The target was an ArpU-family phage transcriptional regulator from Latilactobacillus.

Target sequence: MIIDRINQQASIKNARKLLKSYGTIRRLATVNTSHPLHEQAKRDLKCIQAVVGGMEDTQASIINMCYLDGSHKTRQYIADTMGYSRSSYNRFKNRALLAFAESYNNQELLVYK

Starting binder: MSARAFARLLRRQLREFIRIVRQQARSGHHHRFGFGGRQSARELLRDFADYARLLLRRHEWRQAARSS

All structures and changes in binding described here were computed, not measured.

## Mutant 1: positions 16 and 33

Once p.Glu16Ser and p.Phe33Trp were introduced, predicted binding stayed about the same, and the starting design remained the template. Binder Ser16 hydrogen-bonded to target His35, which glutamate had only grazed. At binder position 33, the larger tryptophan rested on target Val31, as phenylalanine had.

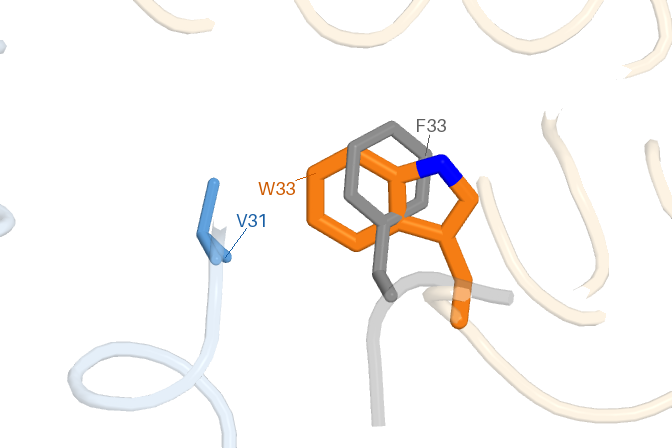
The p.Phe33Trp site by target Val31, with the old binder overlaid on the new pose (old side chain gray, new orange, target blue). Here and below, any dashes link polar atoms that lie close in one sampled model; the description keeps to bonds found in a majority of the models.

## Mutant 2: positions 39 and 51

When the binder carried p.Gln39Met and p.Tyr51Lys, its predicted affinity fell. Binder Gln39 had only brushed target Arg27, but Tyr51, on helix 3, had packed against target Ile25, Leu28, Gln40 and Ala41, hydrogen-bonding to Asp44 and the backbone of Gln40 and Ala41. Losing that ring was the likelier cause, although the mutant could not be placed reliably.

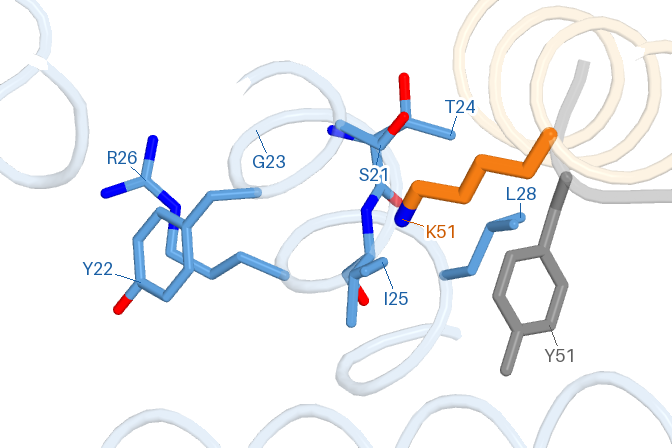
The p.Tyr51Lys site overlaid on the earlier pose, near target Thr24, Ile25 and Leu28.

## Mutant 3: positions 9 and 24

All told, the p.Leu9Arg and p.Gln24Arg mutant was predicted to bind more strongly, and it became the template. Both sites lay on binder helix 1. Position 9 had no lasting contact before or after, and Arg24 just reached target Asn32 and Thr33, so the contacts did little to explain the gain.

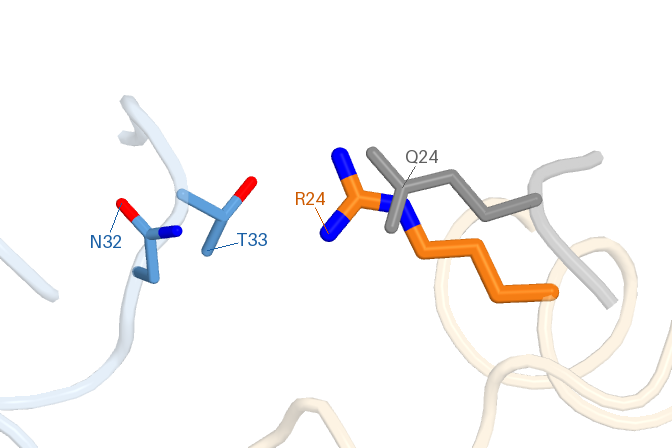
The p.Gln24Arg site beside target Asn32 and Thr33.

## Mutant 4: position 47

Once p.Asp47Ala was introduced, the modelled interaction weakened, leaving no dependable pose. Binder Asp47, on helix 3, had lain against target Thr24 and Leu28 and formed a salt bridge with Arg27. Alanine probably lacked the charge and reach that this site favored.

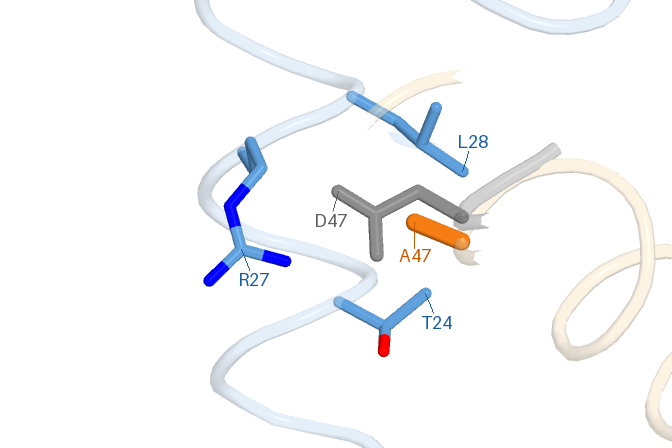
The p.Asp47Ala site with target Thr24, Arg27 and Leu28.

## Mutant 5: positions 51 and 61

With p.Tyr51Arg and p.Trp61Asn, predicted affinity fell sharply, and the binder's placement became uncertain. Besides the well-packed tyrosine, helix 3 lost a tryptophan that had hydrogen-bonded to target Asn14 and packed against it, Lys17 and Leu109. Either exchange of a ring for a polar side chain could have contributed.

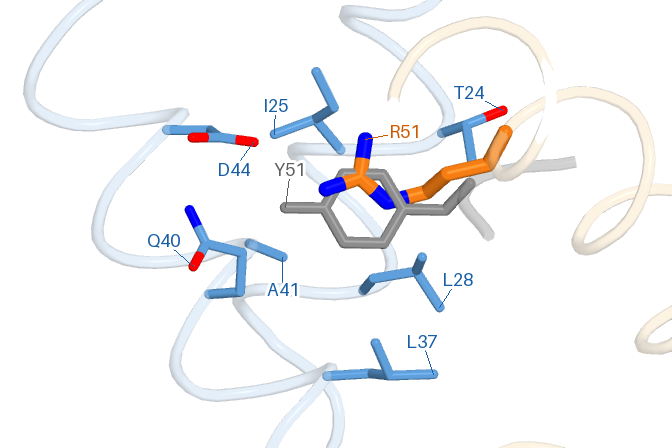
The p.Tyr51Arg site overlaid on the earlier pose, among target Ile25, Leu28, Gln40 and Asp44.

## Mutant 6: positions 43 and 57

Overall, the p.Glu43Gln and p.Arg57Glu mutant was predicted to bind more strongly, and both helix 3 substitutions were kept. Binder Arg57 had put a positive charge beside target Lys17, whereas Glu57 formed a salt bridge with it. Turning repulsion into attraction plausibly helped, though Gln43, which skimmed target Arg27, was not tested separately.

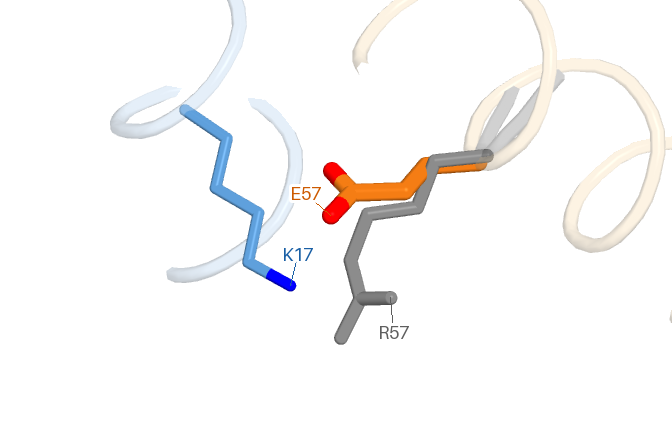
The p.Arg57Glu site beside target Lys17.

## Mutant 7: position 33

After p.Phe33Lys, the modelled interaction was essentially unaltered, and the template stood. In this template, Phe33 on binder helix 2 only grazed target Thr30, and lysine found no steady partner. There was apparently little to lose.

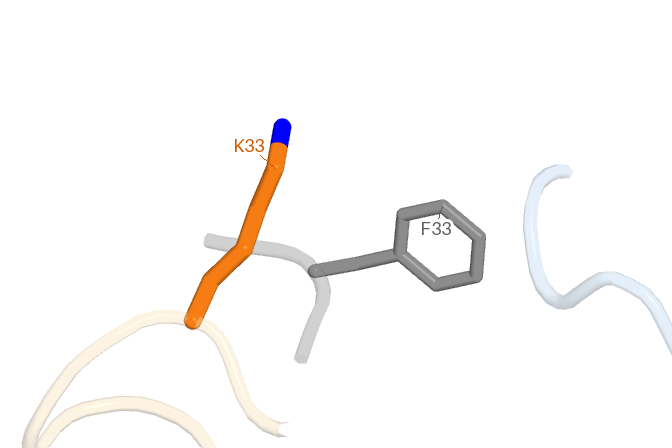
The p.Phe33Lys site, with the old binder overlaid on the new pose and no target residue near enough to draw.

## Mutant 8: positions 50 and 54

When the binder carried p.Asp50Leu and p.Leu54Phe, its expected affinity dropped. On helix 3, position 50 stayed in marginal contact with target Thr24. Binder Phe54 kept leucine's contact with target Leu18 and added Lys17, while binder Arg62 gained packing against target Glu108. These added contacts did not explain the loss.

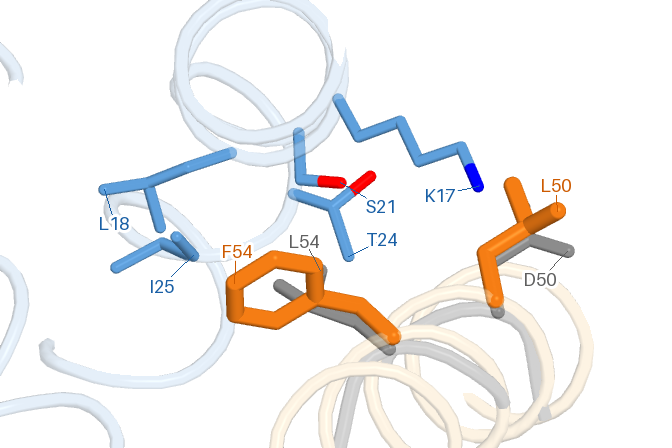
The p.Leu54Phe and p.Asp50Leu sites near target Lys17, Leu18 and Thr24.

## Mutant 9: positions 47 and 48

All told, the p.Asp47Arg and p.Phe48His mutant was predicted to bind more weakly. Binder Arg47 retained packing but replaced the salt bridge to target Arg27 with a like-charge pairing. That repulsion probably outweighed any benefit from binder His48, which kept contact with target Leu37, added Leu28 and hydrogen-bonded to His38.

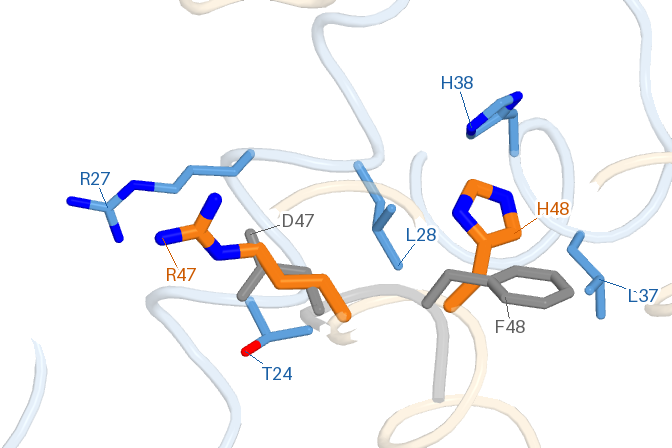
The p.Asp47Arg and p.Phe48His sites with target Arg27, Leu28, Leu37 and His38.

## Mutant 10: positions 44 and 51

Once p.Leu44Ile and p.Tyr51Phe were introduced, predicted binding held roughly steady, and neither was kept. Binder Ile44 met target Val31 as leucine had. Binder Phe51 lost the tyrosine's hydrogen bonds but preserved its packing, suggesting that the ring mattered more than the hydroxyl.

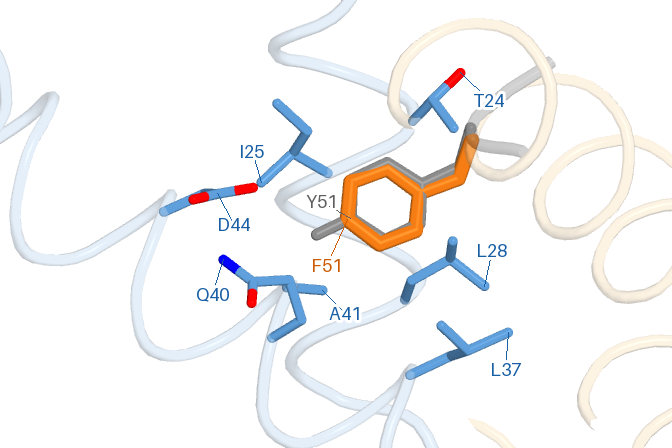
The p.Tyr51Phe site among target Ile25, Leu28, Gln40, Ala41 and Asp44.

## Mutant 11: positions 14, 47 and 55

With p.Leu14Tyr, p.Asp47Tyr and p.Leu55Ile, computed affinity fell steeply, and no reliable pose emerged. Binder Leu14 had made no steady contact, and Leu55 had only brushed target Leu37 and Gln40. Losing the aspartate's bonds to target Thr24 and Arg27 was a likely contributor, though the other substitutions might have disturbed the binder's fold.

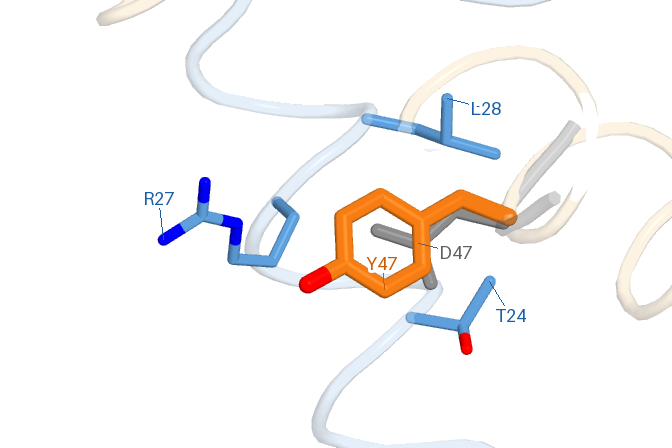
The p.Asp47Tyr site with target Thr24, Arg27 and Leu28.

## Mutant 12: positions 4, 35 and 61

Taken together, p.Arg4Pro, p.Phe35Gly and p.Trp61Arg gave stronger predicted binding, and all entered the template. Binder Arg61 traded tryptophan's contacts with target Asn14, Lys17 and Leu109 for a salt bridge to Glu108 and a hydrogen bond to its backbone. Binder positions 4 and 35 had no lasting contacts before or after, but packing shifted elsewhere, with binder Leu14 replacing Phe48 against target Leu37. The new charge pair was therefore only one possible cause.

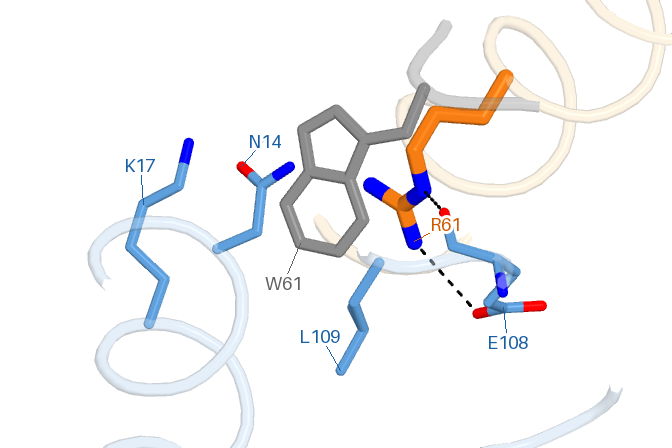
The p.Trp61Arg site with target Asn14, Lys17, Glu108 and Leu109.

## Mutant 13: positions 47, 51 and 54

Once p.Asp47Trp, p.Tyr51His and p.Leu54Ser were introduced, the modelled interaction weakened greatly, with no trustworthy pose. Helix 3 lost its acidic partner for target Arg27, its tyrosine, and a leucine that had lain against target Leu18 and Ile25. The smaller, more polar histidine and serine presumably suited those hydrophobic surfaces poorly.

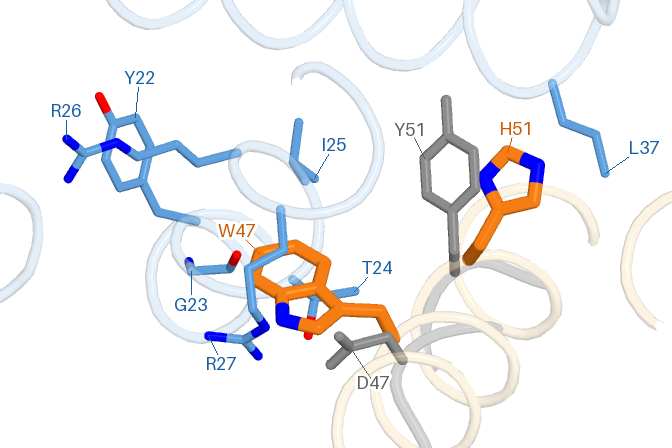
The p.Tyr51His and p.Asp47Trp sites overlaid on the earlier pose, near target Thr24, Ile25 and Arg27.

## Mutant 14: positions 48 and 52

When the binder carried p.Phe48Ala and p.Ala52Thr, its predicted affinity rose, making this the template. Binder Ala48 only skimmed target Leu28, where phenylalanine had packed, and both new residues grazed target Leu37. Elsewhere, binder Gln13, Leu44 and Leu55 gained packing against target Pro36, Val31 and Gln40, respectively, while helix 1 lost some against target Leu37 and Val31. Redistributing bulk may have let the helices settle differently.

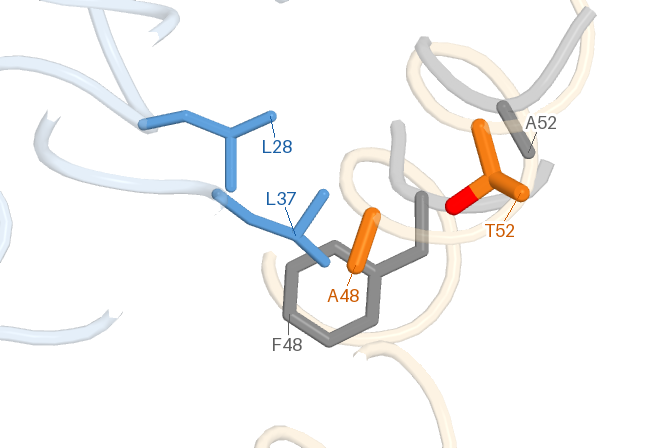
The p.Phe48Ala and p.Ala52Thr sites with target Leu28 and Leu37.

## Mutant 15: position 34

The p.Gly34Val mutant was predicted to bind more strongly and was carried forward. Valine itself only brushed target Thr30 and Val31, much as glycine had brushed Thr30. However, binder Phe33 gained packing against target Asn32 and Thr33, and binder Arg32 gained a backbone hydrogen bond to Asn32 as binder Arg24 lost its bond there. Replacing flexible glycine may have steadied helix 2 against this target loop.

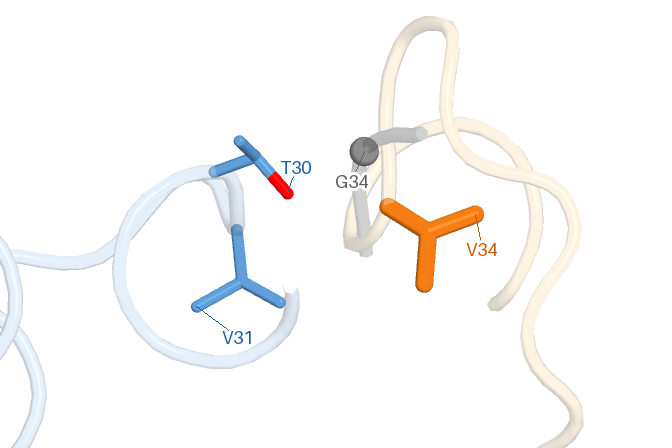
The p.Gly34Val site beside target Thr30 and Val31.

## Mutant 16: position 33

Once p.Phe33Tyr was introduced, the computed interaction weakened. Tyrosine still met target Val31 but lost the packing against Asn32 and Thr33, and the backbone hydrogen bonds from binder residues 32 and 33 to Asn32 disappeared. This position had earlier tolerated tryptophan and lysine; now seated against the loop, it apparently accommodated even an added hydroxyl poorly.

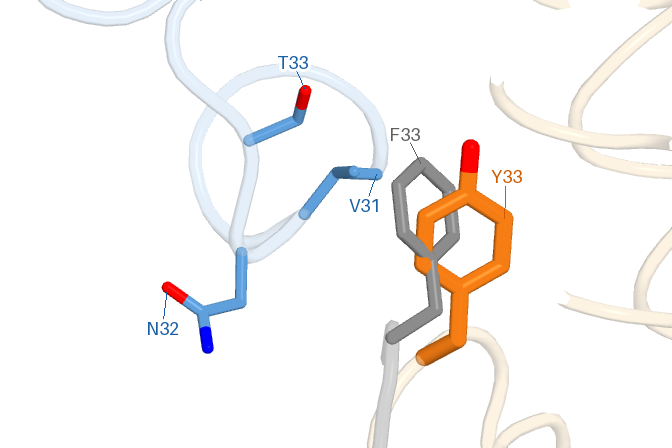
The p.Phe33Tyr site with target Val31, Asn32 and Thr33.

## Mutant 17: positions 32 and 48

With p.Arg32Asp and p.Ala48Ser, expected affinity fell. Binder Asp32 lost the backbone hydrogen bond to target Asn32, and neighboring Phe33 lost its packing against target Asn32 and Thr33. Binder Ser48, like alanine, made only glancing contact. A looser hold on the loop seemed the likelier cause, though neither substitution was isolated.

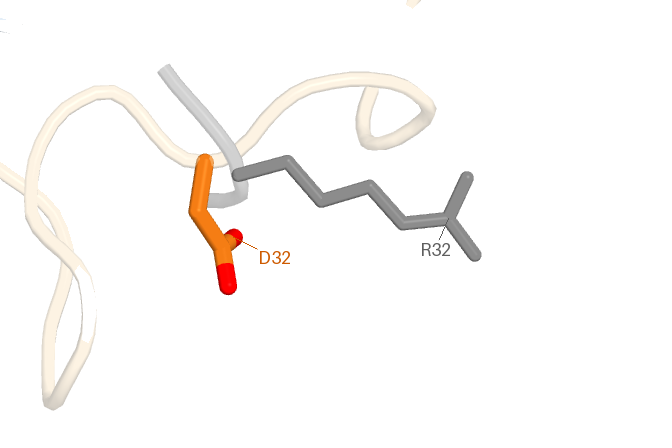
The p.Arg32Asp site, with no target residue near enough to draw.

## What the predictions favored

Mutant 15 was the best design, with a confidently modelled interface and far stronger predicted binding than the start. It carried p.Arg4Pro, p.Leu9Arg, p.Gln24Arg, p.Gly34Val, p.Phe35Gly, p.Glu43Gln, p.Phe48Ala, p.Ala52Thr, p.Arg57Glu and p.Trp61Arg.

Final binder: MSAPAFARRLRRQLREFIRIVRQRARSGHHHRFVGGGRQSARQLLRDAADYTRLLLERHERRQAARSS

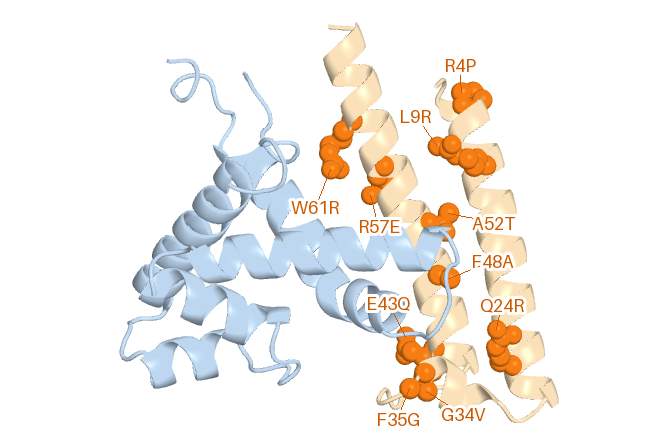
The final complex, with the target pale blue, the binder pale orange and side chains changed from the start as orange spheres.

On binder helix 3, the predictions favored tyrosine or phenylalanine at position 51, against target Ile25, Leu28, Gln40 and Ala41. They also favored complementary charges: binder Asp47 opposite target Arg27, Glu57 opposite target Lys17, and arginines at 58, 61 and 62 near target Glu108, with Arg58 also reaching target Asp44. Alanine sufficed at binder position 48 when paired with Thr52.

Along the target loop, the favored arrangement put binder Gln13, Glu16, Phe17 and Ile20 around target His35, and binder Phe33, with valine beside it, against target residues 31 to 33. The predictions argued against replacing binder Asp47, putting lysine, arginine or histidine at 51 (each tried only alongside other substitutions), or disturbing binder residues 32 and 33 once they had engaged the loop.